# A minibinder at the tyrosine loop of RecX

A tyrosine in an arginine-rich loop marked the binding site on the regulatory protein RecX from Candidatus Gottesmanbacteria. Beside it lay an aromatic patch bordered by lysines and arginines. All complexes were modelled, and the binding outcomes drawn from them were predictions, not measurements.

Target sequence: MDNPYYEKLVNASLRYVSYRPRSEKELTDFLTKKLVLWKVSGGVLIEKVVERMRELGYVDDRAFARWWVDQRSTFKPKGARLISLELARKGISKETLEEALQGNAVGQGAFDELKIAQKAILKKVATWAQLPTIEQKRKMYTFLAQRGFSYDVIEKIIDDVVKKE

Starting minibinder, 79 residues: MDLVERLLKRIAENPAAYNLFRTIGANVSFLEEDGEYEEAAEYIAMRVEQLGALVSGFSLEEIEQALREVTSDEWEARQ

Computed backbone of the complex, before any changes:
């Protein structure tokens, strides 16, 4: 409370989250880097700042995880495997991740990996239409596997596209 | 007050601009997570007009400059 760096860290935190939502781990790591740069010791100070940001509603791991899943599903979509790895690196618990994939928040549908994979590959399938069927399947598998989609989802998409030919 | 601070204040005052700005930040972060740094820069350039339509008082050049500054590691380090 009486530390002269408290207000500086709160202000830095407010700017840090203004660009995009941040997890508590991301915020903690950011503040740790700031204190190292300023050559100030302050593990307790970081905890106080993170608590304040949580109280103000500016950091919320559950909201962060749901936002991340939603945005990743829309922009350059990835499968659940890669999303899970990304969120784990952001300090999101397995429970919070599973909640985000279930879509329990207001206005959020459940994470539908098949539908997302179909959207991710839609434009690419047309570019492969001139290739032999074996090569089309290989291209589809490689594209979806690289993006973290499960084998079951990949097989269903390959079967659906090939049958329509 | 510098260009980035002026833009961020105007963005914070407009919920649609705020949401778009955060979406830009997320997508740049995803591209950087994927190692696609040139695509991240192109993404910023492509979104300048969208953001400019939501915040008055800034040229498109000013908006692009501010977006590149606020997404850089150098800006984050100074905050």
């Amino acid at each position: 409370m009486d530390n002269p760096y408290y207000e500086k860290l709160v202000n830095a935190s407010l700017r840090y989250v203004s660009y995009r939502p941040r997890s508590e781990k991301e915020l903690t790591d950011f503040l740790t880097k700031k204190l190292v740069l300023w050559k100030v010791s302050g593990g307790v100070l970081i905890e106080k700042v993170v608590e304040r940001m949580r109280e103000l509603g500016y950091v919320d791991d559950r909201a962060f995880a749901r936002w991340w899943v939603d945005q990743r599903s829309t922009f350059k979509p990835k499968g659940a495997r890669l999303i899970s790895l990304e969120l784990a690196r952001k300090g999101i618990s397995k429970e919070t991740l599973e909640e985000a994939l279930q879509g329990n928040a207001v206005g959020q549908g459940a994470f539908d990996e098949l539908k997302i994979a179909q959207k991710a590959i839609l434009k690419k399938v047309a570019t492969w239409a001139q290739l032999p069927t074996i090569e089309q399947k290989r291209k589809m598998y490689t594209f979806l596997a690289q993006r973290g989609f499960s084998y079951d989802v990949i097989e269903k998409i390959i079967d659906d596209v090939v049958k329509k030919e | 007050m510098d260009l980035v601070e002026r833009l961020l204040k105007r963005i914070a005052e407009n919920p649609a601009a705020y949401n778009l700005f955060r979406t830009i930040g997320a997508n740049v972060s995803f591209l950087e997570e994927d190692g696609e740094y040139e695509e991240a820069a192109e993404y910023i350039a492509m979104r300048v007009e969208q953001l400019g339509a939501l915040v008055s008082g800034f040229s498109l050049e000013e908006i692009e400059q501010a977006l590149r500054e606020v997404t850089s590691d150098e800006w984050e380090a100074r905050q």

Each round edited the best design so far, called the template, and was compared with it. Residues belong to the binder unless assigned to the target.

## The flanking helices

Round 1 made L8->D in helix 1, T23->F and I24->V in helix 2, and Y43->F in helix 3. L8 and I24 had no persistent target contacts, T23 grazed target Q71, and Y43 lay against target F75. Predicted affinity stood far below the template's. No reliable complex emerged. A charge replacing leucine may have disturbed the binder's fold, but no edit was isolated.

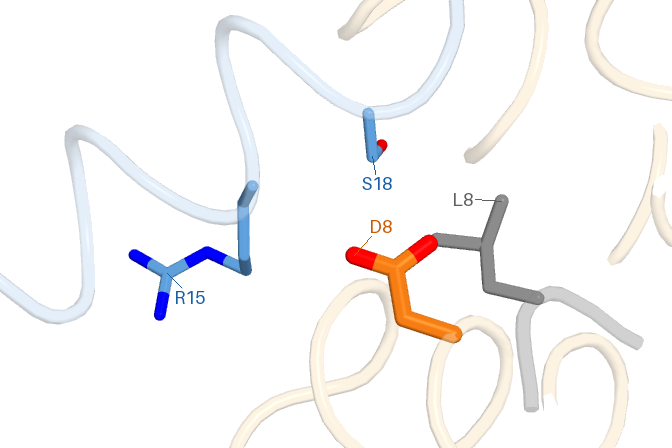
L8->D near target R15 and S18, with the old side chain gray, the new one orange and target residues blue. Each close-up shows one of several predicted models, with close polar atoms joined by dashes; a bond that most other predictions lack is treated as absent in the text.

Round 2 made V70->L in helix 4 and E74->W in helix 5. V70 had rested against target Y19, while E74 had no lasting contact. The predicted result was better, and this became the template. L70 reached both target R15 and Y19, and W74 brushed target Y16. D2 and V4 also engaged target R15, which Q79 released. Added nonpolar surface around the loop may have helped.

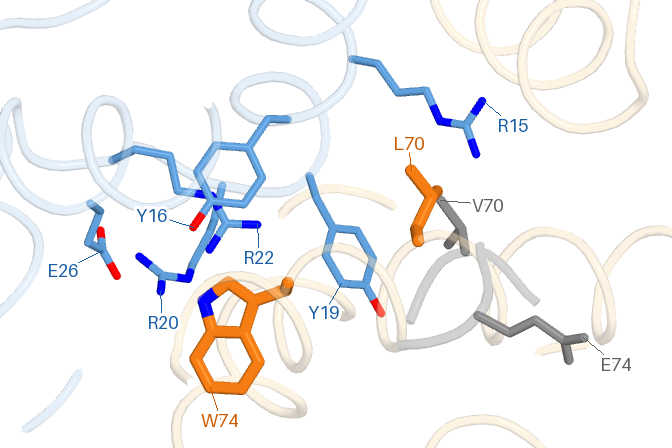
V70->L and E74->W with target R15, Y16, Y19 and R20.

## Helix 2 along the loop and aromatic patch

Round 3 made R22->I and A26->V. R22 had hydrogen-bonded to the backbone of target S18 and lain along target R20, and A26 had touched target W67. With these edits, predicted binding appeared greatly diminished. The binder could not be placed with confidence. Isoleucine cannot supply arginine's side-chain hydrogen bond, and valine may have crowded the tryptophan.

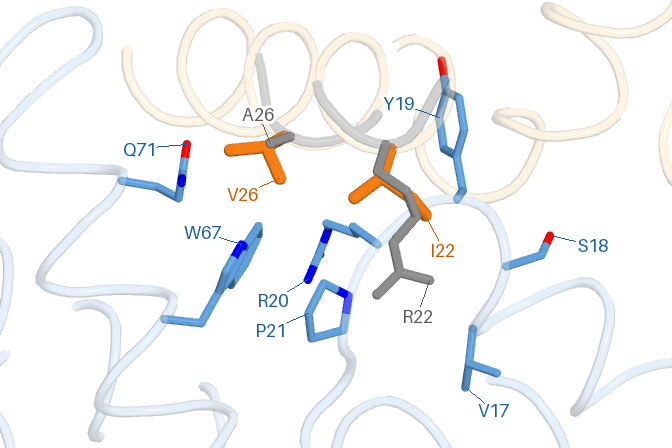
R22->I and A26->V, laid onto the template's pose, with target S18, R20 and W67.

Round 4 made R22->V, G25->A, N27->Q and L70->V. R22 had held the target S18 backbone, G25 had skimmed target Y19 and R20, N27 had met target F75, and L70 had covered target R15 and Y19. The edits sharply lowered predicted affinity. Again no dependable pose formed. Removal of R22 was shared with round 3, suggesting that its hold on the backbone mattered.

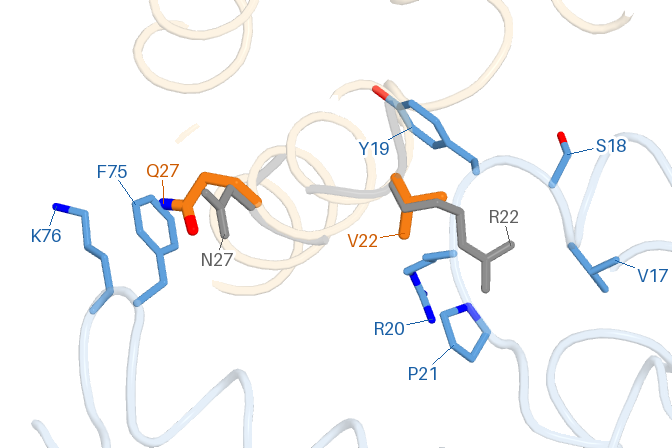
R22->V and N27->Q, laid onto the template's pose, with target S18, R20 and F75.

Round 5 made S29->A and F30->M. S29 had hydrogen-bonded to target R20, and F30 had sat among target W67, W68, Q71 and R72. Predicted binding went up, and both edits were carried forward. A29 still touched target R20, while M30 kept the ring's partners and added target F75. Elsewhere, L70 and T71 gained backbone hydrogen bonds to target Y19, and D73 paired with target R20. Flexible methionine plausibly fitted the patch better than a rigid ring.

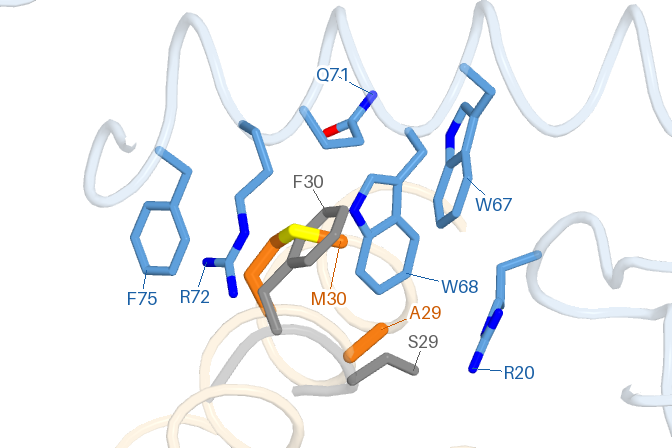
F30->M and S29->A with target R20, W67, W68, R72 and F75.

## The basic rim and helices 4 and 5

Round 6 made E33->Y and E76->D. E33 had formed salt bridges with target R89 and K90 while lying against target W68 and the like-charged E86. E76 had only grazed target Y16 and F30. The variant ended up a much weaker predicted binder. Y33 contacted target W68, R72 and E86, and D76 had no regular partner. Losing the salt bridges was the likely cost.

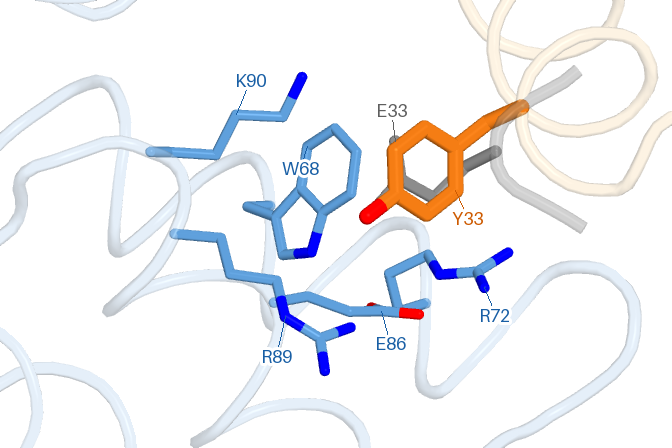
E33->Y with target W68, R72, E86, R89 and K90.

Round 7 made E33->D and L70->V. E33 had bridged target R89 and K90, and L70 had touched target R15 and bonded through its backbone to target Y19. Predicted affinity stood below the template's. D33 kept the salt bridges and added one to target R72, while V70 touched only target Y19. With the charge preserved, either side chain's shorter reach could have been responsible.

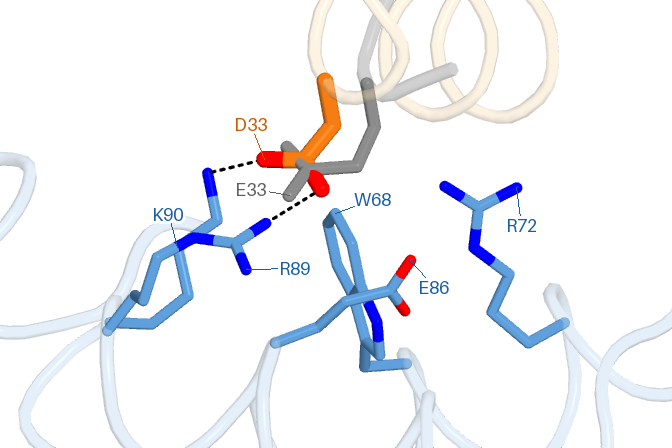
E33->D with target W68, R72, R89 and K90.

Round 8 made L8->I and E76->F. L8 had leaned on target S18, and E76 had brushed target Y16 and F30. The predicted effect was neutral, and the template was retained. I8 only grazed target R15 and S18, and F76 found no stable partner. R22 and I24 gained contacts along the loop as L70, T71 and D73 lost polar ones, changes that may have offset each other.

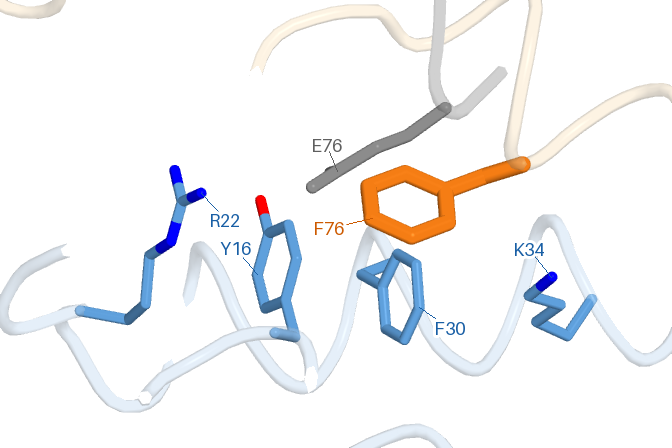
E76->F near target Y16, R22, F30 and K34.

Round 9 made G25->D and D73->Q. G25 had skimmed target Y19 and R20, while D73 had paired with target R20 and R22, near the like-charged target E26. Predicted binding appeared much diminished. D25 took over the salt bridges, and Q73 merely brushed target K33. A29 lost target R20, and D2 and V4 lost target R15. Relocating the charge may have unsettled the fit around the loop.

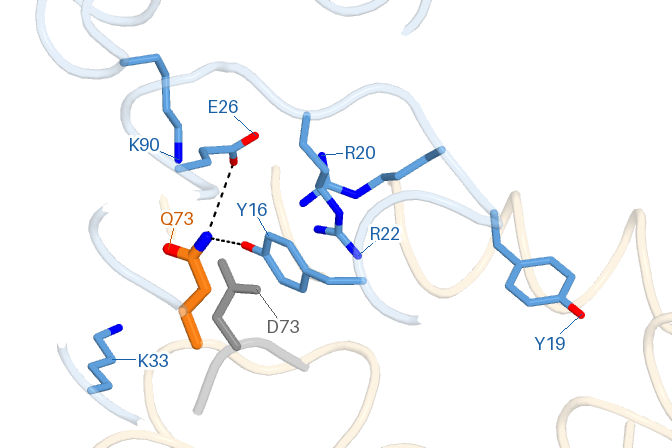
D73->Q with target R20, R22, E26 and K33.

## Helix 2 and the interface margins

Round 10 made G25->T and A29->S. G25 had lightly touched the loop, and A29 had rested on target R20. The edits left predicted affinity essentially unchanged and were not kept. T25 hydrogen-bonded to the backbone of target Y19, and S29 to target R20, but A26 lost target W67 and E33 lost target R89. Serine's harmless return hinted that M30 had driven the gain in round 5, although T25 could have masked a cost.

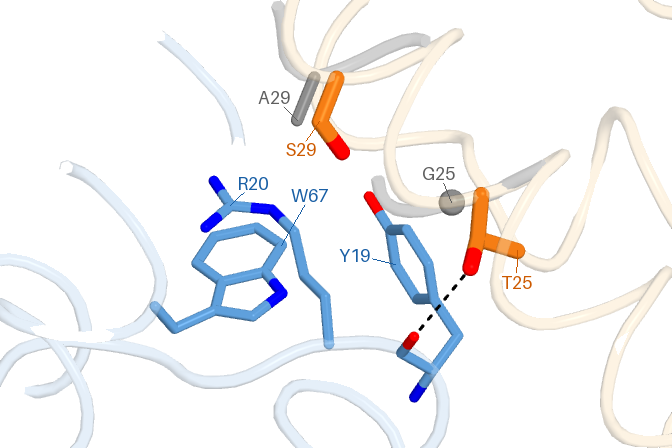
A29->S and G25->T with target Y19, R20 and W67.

Round 11 made V4->I and E33->F. V4 had lain against target R15, and E33 had paired with target R89 and K90. Predicted binding went down. I4 preserved its contact, while F33 touched target W68, E86 and K90 without salt bridges. As with tyrosine, an aromatic ring seemed a poor substitute for the carboxylate.

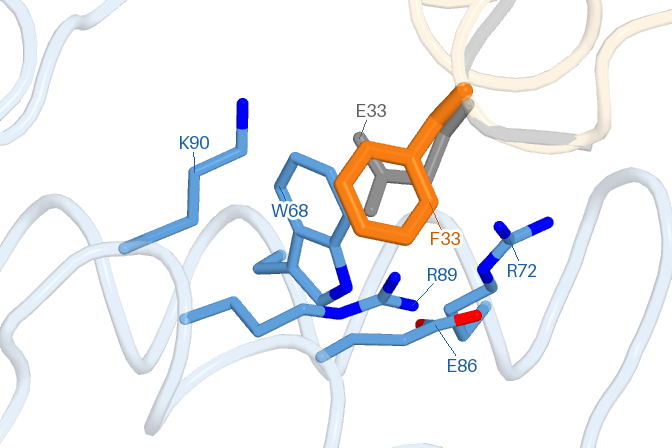
E33->F with target W68, E86, R89 and K90.

Round 12 made D2->S, near the N-terminus, and E76->A. D2 had formed a salt bridge with target R15, and E76 had grazed target Y16 and F30. The variant was predicted to bind about as well as the template, which was retained. Neither new residue held a contact. The D2 salt bridge seemed dispensable, perhaps because exposed charges are well solvated anyway.

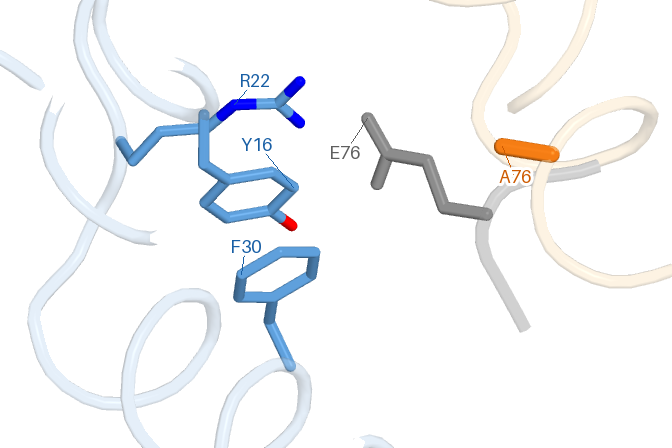
E76->A near target Y16, R22 and F30.

## The tryptophan patch and tyrosine loop

Round 13 made I11->V, A26->G, T71->A and A77->L. A26 had touched target W67 and Q71, and T71 had lain against target Y19 with a backbone hydrogen bond. I11 and A77 had no persistent contacts. Predicted affinity stood above the template's, and all four edits were carried forward. G26 formed a backbone hydrogen bond to target Q71, A71 stayed against target Y19, and R22 gained a bond to the target V17 backbone. V11 and L77 remained unengaged. Smaller side chains may have allowed a closer approach, though no edit was tested alone.

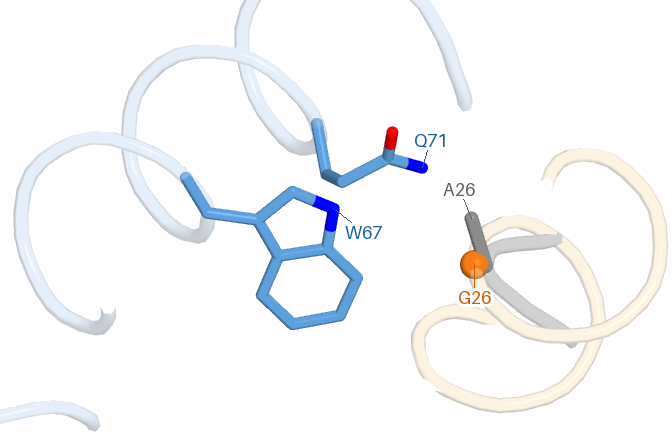
A26->G with target W67 and Q71.

Round 14 made G26->A, M30->F, L70->V and A71->T. G26 had bonded to target Q71, M30 had spanned target W68, Q71, R72, F75 and K76, and L70 and A71 had both touched target Y19. The predicted result was far worse. A26 traded the hydrogen bond for contact with target W67, F30 missed target K76, and R22 lost its bond to target V17. V70 still engaged target Y19, but T71 hardly did. These reversions supported the earlier edits as a group.

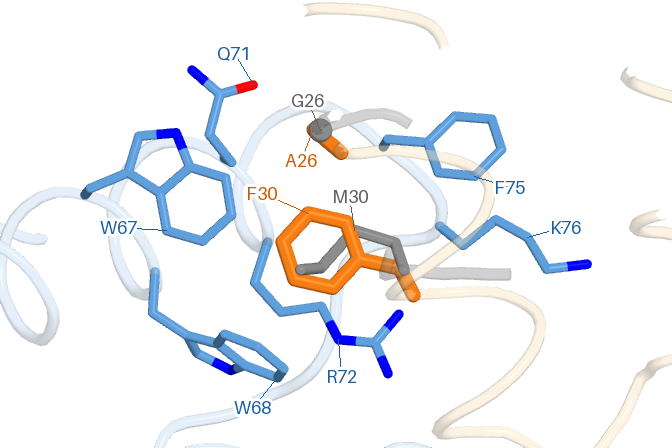
M30->F and G26->A with target W67, W68, Q71, F75 and K76.

## The charged contacts

Round 15 made E33->K, D34->E, E69->D and D73->E. E33 had paired with target R89 and K90, D34 with target R72 and K78, and E69 with target R15. D73 had grazed target R22. Predicted binding appeared greatly diminished. The pose shifted, K33 and D69 had no stable partners, and F21 left target Y19. E34 kept its salt bridges and added target K76, while E73 made only glancing contacts. Repulsion between K33 and the basic rim was a likely contributor.

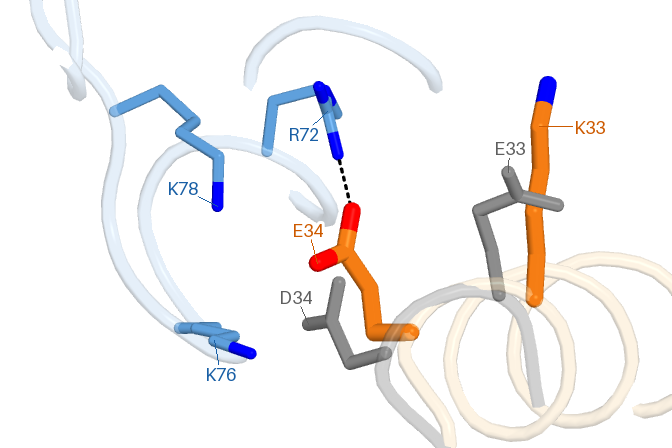
D34->E and E33->K with target R72, K76 and K78, the old binder laid onto the new pose.

Round 16 made E33->D and, in helix 4, I63->V. E33 had bridged target R89 and K90, and I63 had no lasting target contact. The edits lowered predicted affinity. V63 remained unengaged, and D33 again kept the salt bridges and added target R72. However, R22 lost its bond to target V17, and G26 its bond to target Q71. Together with round 7, this suggested that glutamate's length mattered, perhaps because aspartate pulled helix 2 out of position.

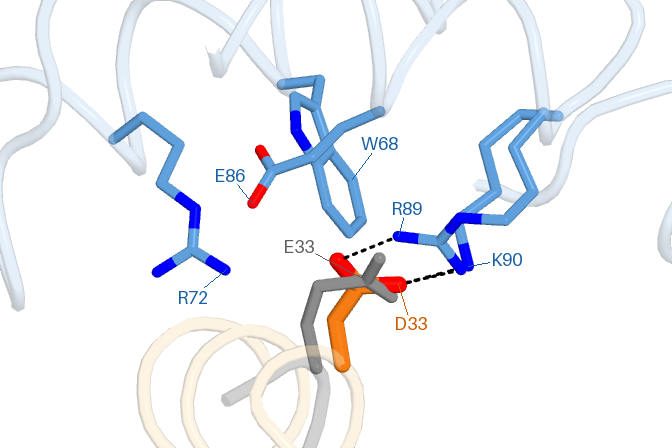
E33->D with target W68, R72, E86, R89 and K90.

## What the site favors

The round 13 design was the best overall, combining the edits of rounds 2, 5 and 13. Its interface was modelled with confidence, and its predicted binding was far better than that of the starting design.

Final sequence: MDLVERLLKRVAENPAAYNLFRTIGGNVAMLEEDGEYEEAAEYIAMRVEQLGALVSGFSLEEIEQALRELASDWWELRQ

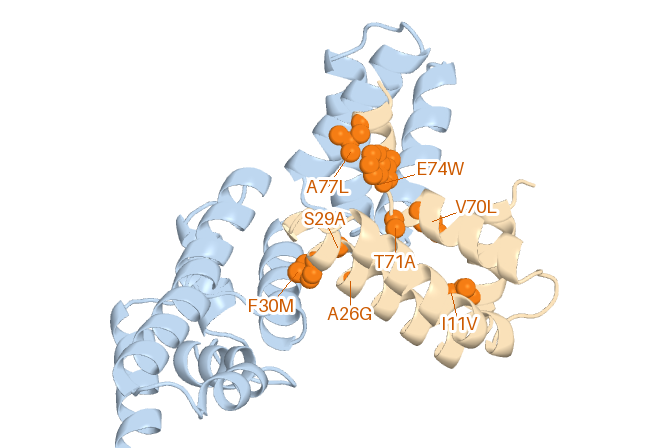
The final complex, with the target pale blue, the binder pale orange and side chains that differ from the start as orange spheres.

The predictions favored an interface carried by helix 2, although every round combined edits, so preferences at single positions remain inferences. They favored arginine at 22 to hydrogen-bond to the loop backbone, glycine at 26 to approach target Q71, and flexible methionine at 30 across the aromatic patch. Target Y19 was best served by a nonpolar surround of F21, I24, L70 and a small A71. Against the basic rim, the predictions favored glutamate specifically at 33, alongside the acidic D34, E36 and E39.

Positions 2 and 76 appeared tolerant, and position 29 accepted alanine or serine. The predictions argued against branched nonpolar residues at 22, larger side chains at 26, valine at 70, and moving the acid from 73 to 25. Most consistently, they argued against making position 33 shorter, aromatic or positive.